Shaping an antibody interface around a tryptophan loop of a RAMA domain-containing protein

A tryptophan, set in a short loop between two helical segments, was the most distinctive residue of the site studied on a RAMA domain-containing protein from Bacillales. The binder was an antibody Fv, mutated by a script, with each design built on the best sequence so far, termed the parent sequence. All structures were predicted and all outcomes computed from their interfaces; nothing was measured.

Target sequence: MDKSLSLTVKRSKGGTRRTLPKIDAMLDWGVVKEGDIIVAKDRGNEGVLQANGNILADDKELSLQAWLKEIYGWSSVQTYVFAIHKQSGKSLSAIREEYMEHQAKDVSNNL

Starting Fv: VH: EVQLLESGGGLVQPGGSLRLSCAASGFTLSDAYMAWVRQAPGKGLEWVSLLTMYLGKTYYADSVKGRFTISRDNSKNTLFLQMNRLRVEDTAVYFCVRDTDDDDELDLLWGRGTLVTVSS VL: DIQMTQSPSTLSASVGDRVTMTCRASQTVYNALAWYQQKPGKAPKLLIYQASNLQSGIPSRFSGSGSGTEFTLTISSLQPDDVATYYCQQYFEPETFGLGTKVEIK

Here is the predicted structure of the unmutated complex.
Amino acid sequence: MDKSLSLTVKRSKGGTRRTLPKIDAMLDWGVVKEGDIIVAKDRGNEGVLQANGNILADDKELSLQAWLKEIYGWSSVQTYVFAIHKQSGKSLSAIREEYMEHQAKDVSNNL
Amino acid sequence: EVQLLESGGGLVQPGGSLRLSCAASGFTLSDAYMAWVRQAPGKGLEWVSLLTMYLGKTYYADSVKGRFTISRDNSKNTLFLQMNRLRVEDTAVYFCVRDTDDDDELDLLWGRGTLVTVSS
Amino acid sequence: DIQMTQSPSTLSASVGDRVTMTCRASQTVYNALAWYQQKPGKAPKLLIYQASNLQSGIPSRFSGSGSGTEFTLTISSLQPDDVATYYCQQYFEPETFGLGTKVEIK
């Protein structure tokens, strides 16, 4: 039940950082689905995306961020860049960015 | 106050063993990624070992693999580095380091270090 | 293993000078790059994380740039308190450090 660890307090300093929509939003959008396979970039470790946004791998369920930190070791890099949606071959970051660009264009066209 | 305090350093002969301890206060050690980093006199920093937070995976630098073992005792809130078959090149100040940050930040806590001298 | 190369090994400059030092990785570390300041007898102090993000409490004269394999730390106006050795560190995988750049005042 540690799925909320990635949702607490941001500690960004100095530079400008925005909170981007996370895996729960992407599941709500339907751009990824429960049962999809997520691959750790350049490592090949795989896990199954759960309805709550966690990753099930080797009979253990961790948040997406925690799962990747365990694979890459000490410090994580950008979680959504290193999470690859196996079916599409795209990172979760790319899938999210494409959806958000489409949404912004659709809203603009309906004005 | 959040602190890391290393101990167990000292003078040891080549081939000997030492066990370093890192006592954590002000946070729960099992809620963090923990590492050992060393610095030989007059030299740069060298990563030594890492213990992951959730799965307890251990990672080692090639220079120490098979000789050093990282571990923790959650009941004592203490991280350990067991160093066996020590060599002169293992002479360094050893730092305990914590990382509890998310993927958008790197927020490290360093101990004061403990000196290990390997010499005949 | 990802090897980190820093240059120059020693840098001398005057107070007020703009100082630039570089760090190269043997393969991409994306933006998982940190810069540290270390003074003799002290633990390293984090300055910059994710290549360009300034750590809380660090003076704004410090800045970082770069991505992939090439990274730069800049001190816009060198101060006496900035005399130290500066290390880069990759943390894309179990981390490695550069050998450092020692900054001195002429």

Binder residues carry the prefix H: (heavy) or L: (light), target residues carry none, and numbering is sequential along each chain. In the starting model, H:Tyr33 and CDR-H2 converged on the helical residue Glu70, while H:Ala35, H:Leu50 and L:Glu95 lay against the loop tryptophan, Trp74. The acidic CDR-H3 reached Arg17, Ser75 and Thr79, and light-chain aromatics met Phe82.

The thing to know about H:p.Leu55Ile was that it weakened the predicted interaction with the target. In CDR-H2, the leucine had rested against Lys60, Leu62 and Glu70, with its backbone hydrogen-bonded to Glu70. Isoleucine is equally large but branches closer to the backbone. The design could not be placed reliably on the target, so its contacts offered no explanation, and the starting sequence was kept.

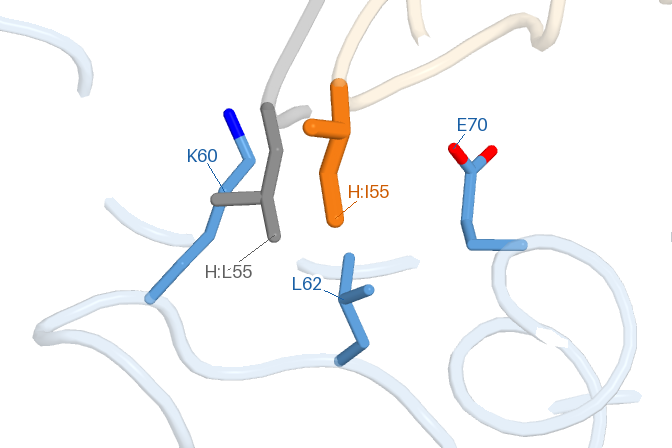
H:p.Leu55Ile beside Lys60, Leu62 and Glu70, with the old side chain in gray, the new one in orange and target residues in blue. Dashes in these pictures mark polar contacts in a single prediction; the text follows the consensus of the predictions, so the two can differ.

Following H:p.Leu55Pro and H:p.Asp104Arg, the target was expected to be bound worse than by the parent sequence. No dependable pose emerged. Proline lacks an amide hydrogen and may have disrupted the backbone bond to Glu70, while arginine reversed the charge of a CDR-H3 residue that had formed a salt bridge with Arg17. Either could have been responsible, and both were discarded.

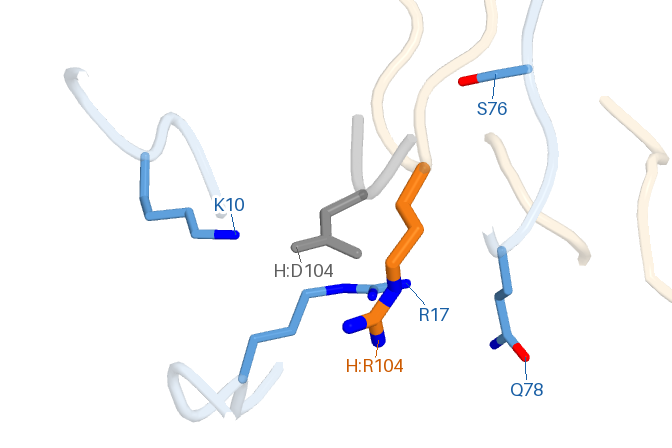
H:p.Asp104Arg, superposed on the earlier pose, with Lys10, Arg17, Ser76 and Gln78.

Within CDR-H3, H:p.Leu108Glu left the predicted affinity about the same. The leucine had only grazed Trp74, and the glutamate found no lasting partner. As the binder shifted, H:Asp104 gained a salt bridge with Lys22 and H:Tyr59 met Tyr72, but H:Leu50 and L:Glu95 came away from Trp74. These changes may have offset one another, and the mutation was not retained.

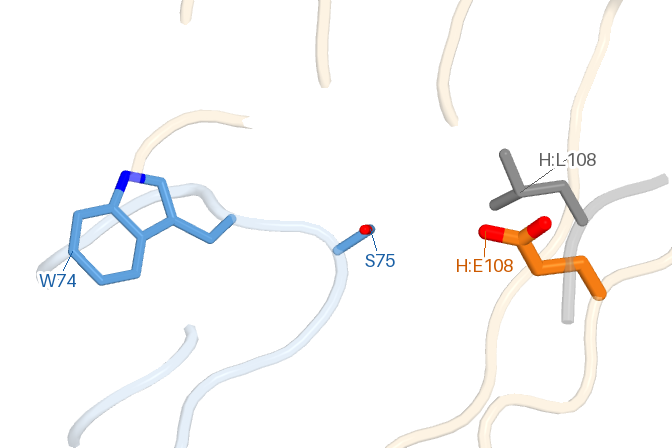
H:p.Leu108Glu near Trp74 and Ser75.

The CDR-L3 mutation L:p.Pro94Lys greatly strengthened the modelled interaction. Whereas the proline had scarcely reached Tyr72, the lysine lay against Trp74, plausibly because its long aliphatic stem suited the indole ring. The pose also moved: H:Asp99 exchanged its hydrogen bond to Ser75 for a salt bridge with Lys69, H:Leu50 met Ser75 and H:Tyr59 met Tyr72, although L:Tyr30 left Phe82. The benefit may therefore have extended across both chains. This design became the parent sequence.

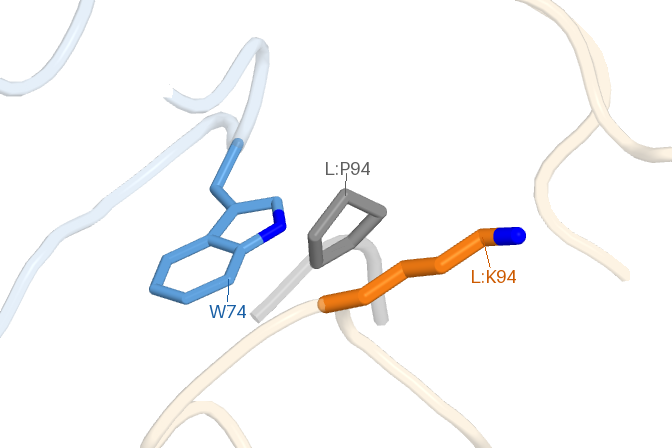
L:p.Pro94Lys beside Trp74, with the earlier binder superposed on the variant's pose.

With H:p.Tyr59Asn and L:p.Ser56Asn, predicted binding was far worse than that of the parent sequence. The CDR-H2 tyrosine had hydrogen-bonded to the backbone of Glu70 and Ile71 and covered Tyr72 and Gly73, where the helix gave way to the loop. The shorter asparagine reached only Gly73, and the bridge from H:Asp99 to Lys69 disappeared. Since L:Ser56 had merely brushed Gly14, the heavy-chain mutation was the likelier cause, though this design did not isolate it. Neither was kept.

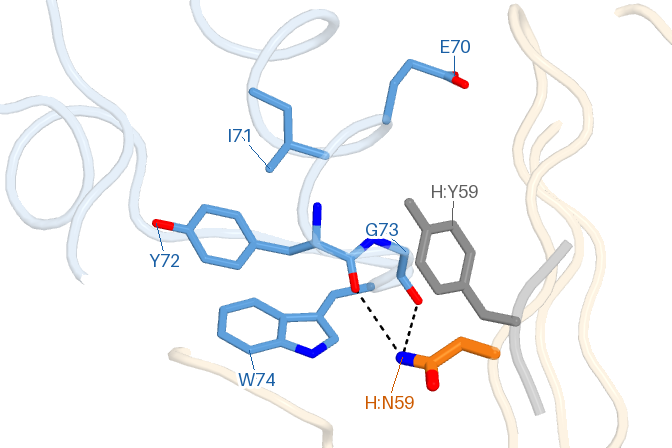
H:p.Tyr59Asn with the target segment from Glu70 to Trp74.

Within the binder, the single change H:p.Tyr59Ile sharply decreased the computed affinity and was rejected. The complex could not be modelled with confidence. Isoleucine is hydrophobic but has neither a flat ring nor a hydroxyl, which suggested that hydrophobicity alone was insufficient against the exposed backbone at the end of the helix.

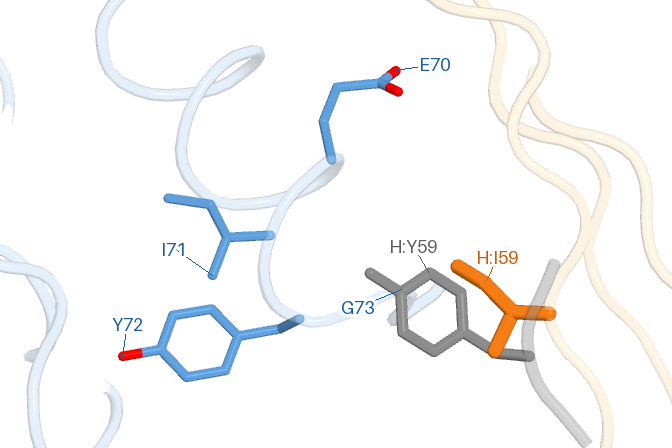
H:p.Tyr59Ile with Glu70, Ile71, Tyr72 and Gly73.

Taken together, H:p.Met53Arg and H:p.Asp102Thr strengthened the predicted interaction. Their own contacts did not explain this: the CDR-H2 arginine kept the methionine's backbone bond to Glu70, and the CDR-H3 threonine, like the aspartate, hardly touched Gln65. In the shifted pose, however, H:Asp104 hydrogen-bonded to Gln65 and the Ser76 backbone and lay against Val77. Reducing the binder's negative charge may have let CDR-H3 settle differently, but neither mutation could be credited alone. Both were carried forward.

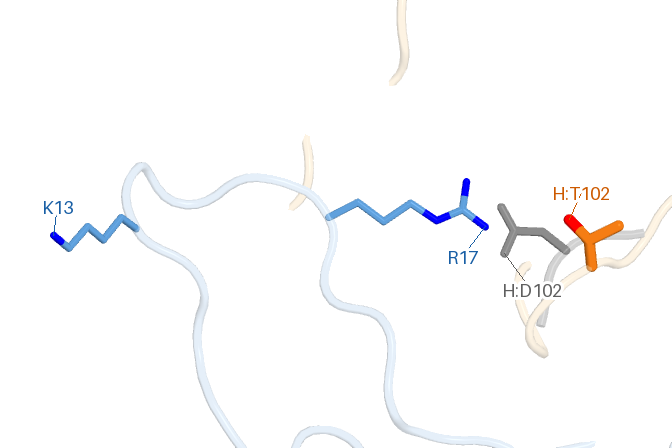
H:p.Asp102Thr with Lys13 and Arg17.

Following H:p.Asp101Ser, the target was predicted to be bound about as well as before. This CDR-H3 position lost its hydrogen bond to Gln65, and the small serine only skirted Gln65, Lys69 and Ser75. Its neighbours appeared to compensate as the pose shifted, with H:Asp103 bonding to Gln65 and Thr79 and H:Asp104 taking over the Lys22 salt bridge from H:Asp103. The parent sequence was unchanged.

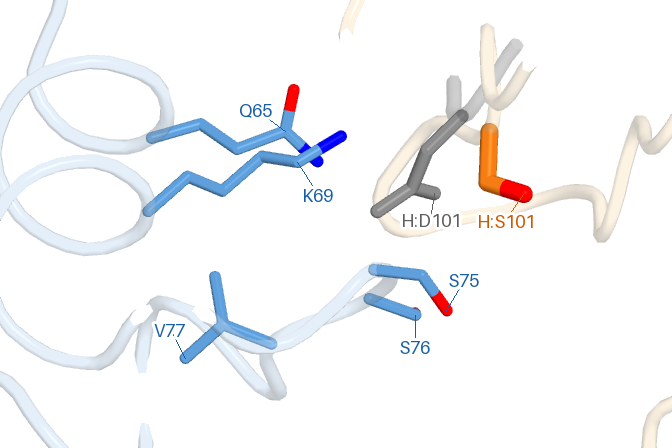
H:p.Asp101Ser among Gln65, Lys69, Ser75, Ser76 and Val77.

Within CDR-H2, the pair H:p.Tyr54Gln and H:p.Tyr59Trp greatly decreased the predicted affinity, and no reliable pose was found. H:Tyr54 had lain across Leu62, Ala66 and Glu70, a partly nonpolar surface that glutamine would probably cover less well. Tryptophan kept H:59 aromatic but added bulk and removed the hydroxyl. The two effects could not be separated, and the design was dropped.

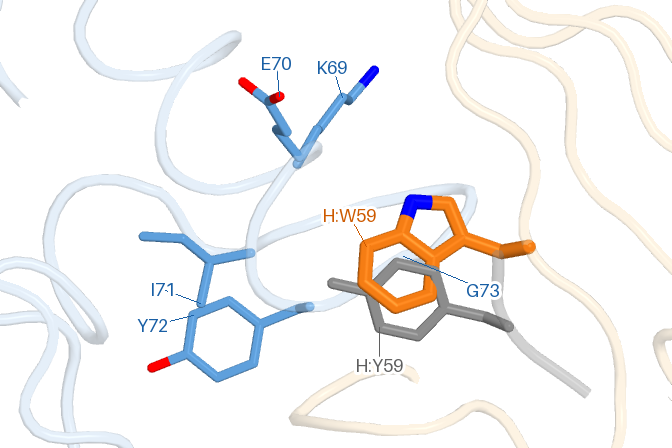
H:p.Tyr59Trp with the target segment from Lys69 to Gly73.

The main finding for L:p.Tyr30Arg was that it left the modelled interaction essentially alone. In the parent sequence this CDR-L1 tyrosine rested on Leu7, whereas the arginine rested on Val81. One peripheral nonpolar contact seemed to have replaced another, and the tyrosine was kept.

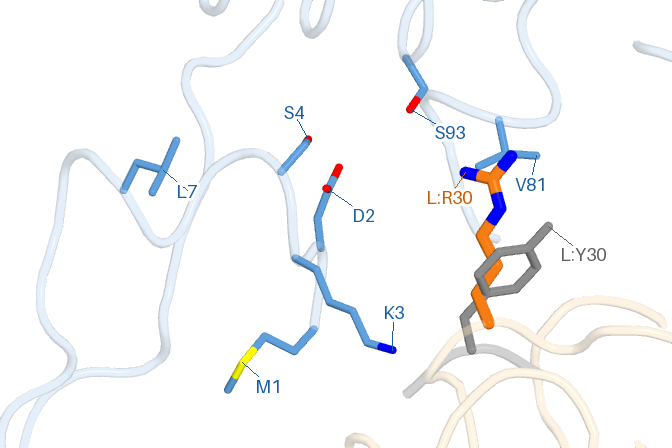
L:p.Tyr30Arg with Leu7, Val81, Ser93 and the target's amino terminus.

After H:p.Tyr54Arg and H:p.Tyr59Phe, the target was expected to be bound far worse than by the parent sequence. The binder's placement was uncertain. Phenylalanine preserved the ring at H:59 but lacked the hydroxyl for bonding to the target backbone, while arginine brought a charge to the position facing Leu62 and Ala66. The result was consistent with a role for the hydroxyl without isolating it, and neither mutation was adopted.

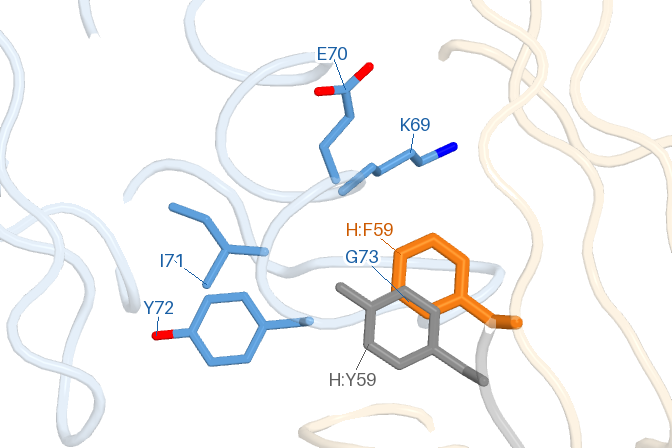
H:p.Tyr59Phe with Lys69, Glu70, Ile71, Tyr72 and Gly73.

In CDR-L3, L:p.Phe92Ile caused a large fall in computed affinity. The phenylalanine had spanned Gln78, Val81 and Phe82, whereas isoleucine no longer reached Val81. H:Asp104 also lost its hold on Gln65, Ser76 and Val77, and new contacts from H:Thr100 to Lys69 and L:Ala32 to Gln78 evidently did not compensate. The broad ring probably fitted this hydrophobic patch better, and it remained in the parent sequence.

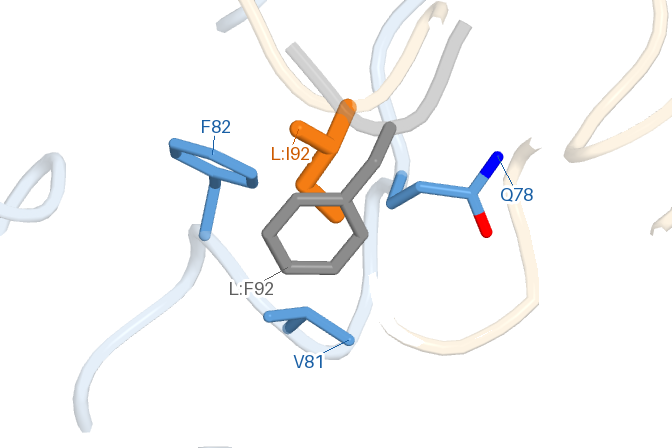
L:p.Phe92Ile against Gln78, Val81 and Phe82.

The nearby mutation L:p.Glu95Asp made little difference to the predicted interaction. Glutamate had lain against Trp74 and Ser75 and bonded to the backbone of Ser75 and Ser76. The shorter aspartate concentrated on Ser75, bonding to both its backbone and its side chain. Either carboxylate thus appeared able to engage the loop, and the glutamate stayed.

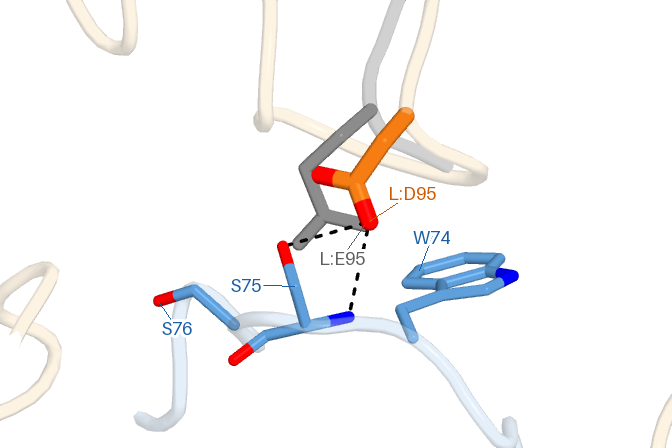
L:p.Glu95Asp beside Trp74, Ser75 and Ser76.

Following H:p.Tyr59Lys, modelled binding was far poorer than that of the parent sequence. Lysine still bonded to the Ile71 backbone and touched Gly73, but it lost Glu70 and Tyr72, and in the altered pose H:Asp104 lost its bonds to Gln65, Ser76 and Gln78. A flexible hydrogen-bond donor apparently could not replace one held on a rigid ring, and the mutation was discarded.

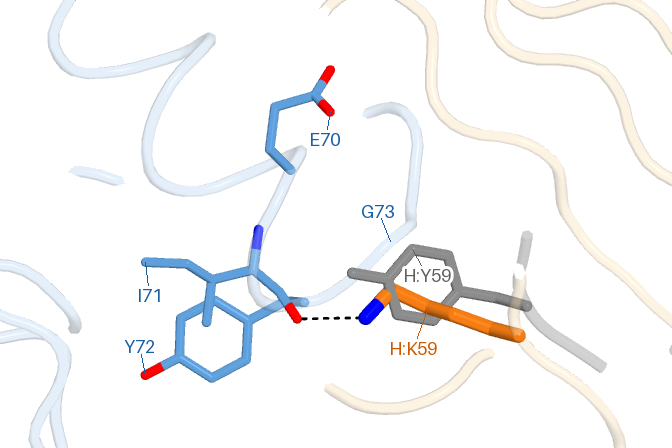
H:p.Tyr59Lys with the target segment from Glu70 to Gly73.

Within CDR-H1, H:p.Tyr33Glu decreased the predicted affinity. The tyrosine had lain along Lys69 and Glu70 and hydrogen-bonded to the latter. Glutamate formed a salt bridge with Lys69 in a shifted pose but gave up Glu70, which it may also have repelled. The new ion pair seemed a poor exchange for those contacts, and the tyrosine was retained.

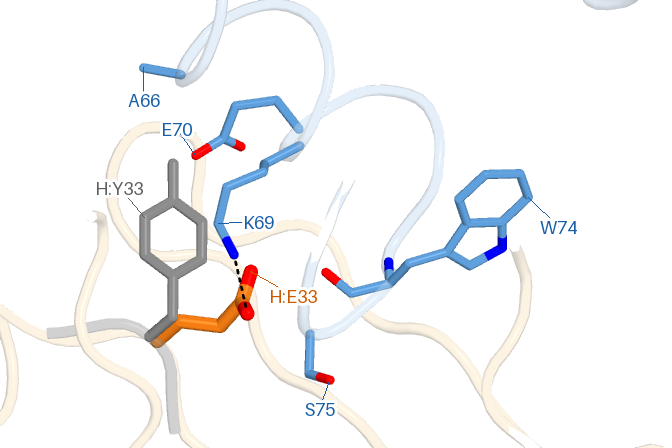
H:p.Tyr33Glu with Ala66, Lys69, Glu70, Trp74 and Ser75.

The thing to know about H:p.Asp101Asn was that it strengthened the computed interaction. The aspartate had bonded to Gln65, whereas the asparagine bonded to the side chain and backbone of Ser75 and, through its own backbone, to Lys69. H:Asp103 moved from Lys22 to Gln65 and Thr79, and H:Asp104 released Gln65 and Ser76. Serine at H:101 had produced a similar rearrangement without benefit, so the gain probably came from the asparagine's own bonds, its amide being able both to donate and to accept. This design became the parent sequence.

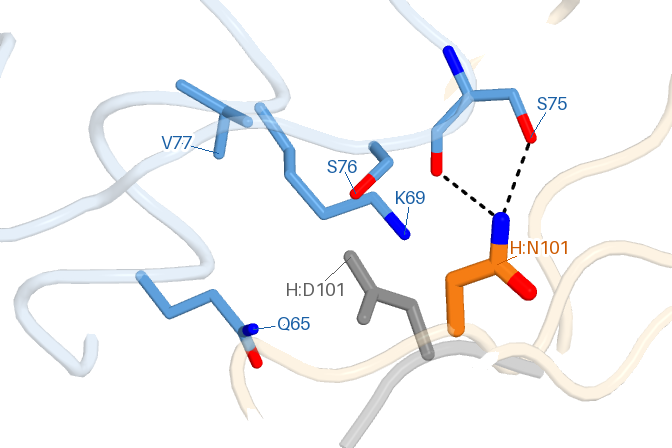
H:p.Asp101Asn among Gln65, Lys69, Ser75, Ser76 and Val77.

When H:p.Leu55Ile was introduced into this parent sequence, the target was predicted to be bound about equally well. Isoleucine reproduced the leucine's contacts with Lys60 and Glu70, including the backbone bond, while a hydrogen bond to Ser75 passed from H:Asn101 to L:Glu95. The same mutation had been unfavourable in the starting Fv, so its effect appeared to depend on the surrounding interface, perhaps because the leucine no longer lay against Leu62. It was not carried forward.

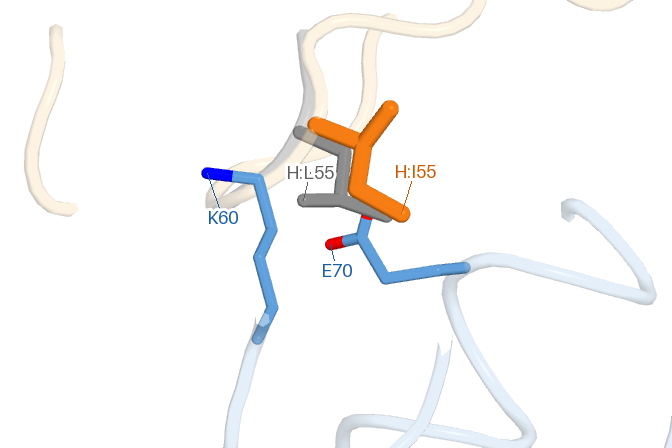
H:p.Leu55Ile beside Lys60 and Glu70.

The best design overall combined L:p.Pro94Lys, H:p.Met53Arg, H:p.Asp102Thr and H:p.Asp101Asn. It was predicted to bind far better than the starting Fv, and its interface was modelled with confidence.

Final Fv: VH: EVQLLESGGGLVQPGGSLRLSCAASGFTLSDAYMAWVRQAPGKGLEWVSLLTRYLGKTYYADSVKGRFTISRDNSKNTLFLQMNRLRVEDTAVYFCVRDTNTDDELDLLWGRGTLVTVSS VL: DIQMTQSPSTLSASVGDRVTMTCRASQTVYNALAWYQQKPGKAPKLLIYQASNLQSGIPSRFSGSGSGTEFTLTISSLQPDDVATYYCQQYFEKETFGLGTKVEIK

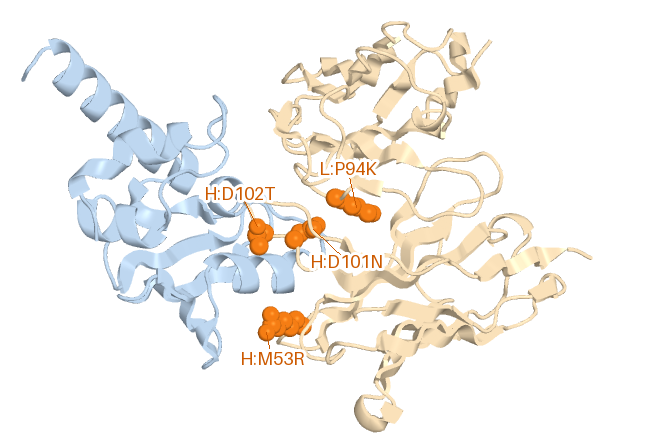
The whole final complex, with the target in pale blue, the binder in pale orange and the side chains that differ from the start as orange spheres.

The predictions favoured a binder that engaged the tryptophan loop and both flanking helices. Around Glu70, this meant hydrogen bonds from H:Thr52 and the CDR-H2 backbone, with tyrosines at H:33 and especially H:59 supplying both a ring and a hydroxyl. H:Tyr54 probably contributed too, although it was never mutated alone. Along the loop, the models favoured lysine at L:94 against Trp74, a neutral amide at H:101 beside Ser75 and a carboxylate of either length at L:95. Beyond it, they preferred an aromatic ring at L:92 over Val81 and Phe82. Aspartates at H:99 and H:104 paired with Lys69 and Lys22, and H:Arg53 and H:Thr102 were favoured as a pair.

Positions L:30 and H:108 tolerated the charged residues tried, whereas H:55 accepted isoleucine only in the later background. The predictions argued against replacing H:Tyr59, exchanging the ring of L:Phe92 for a smaller branched side chain, placing an acid at H:33 beside Glu70, or combining proline at H:55 with a charge reversal at H:104.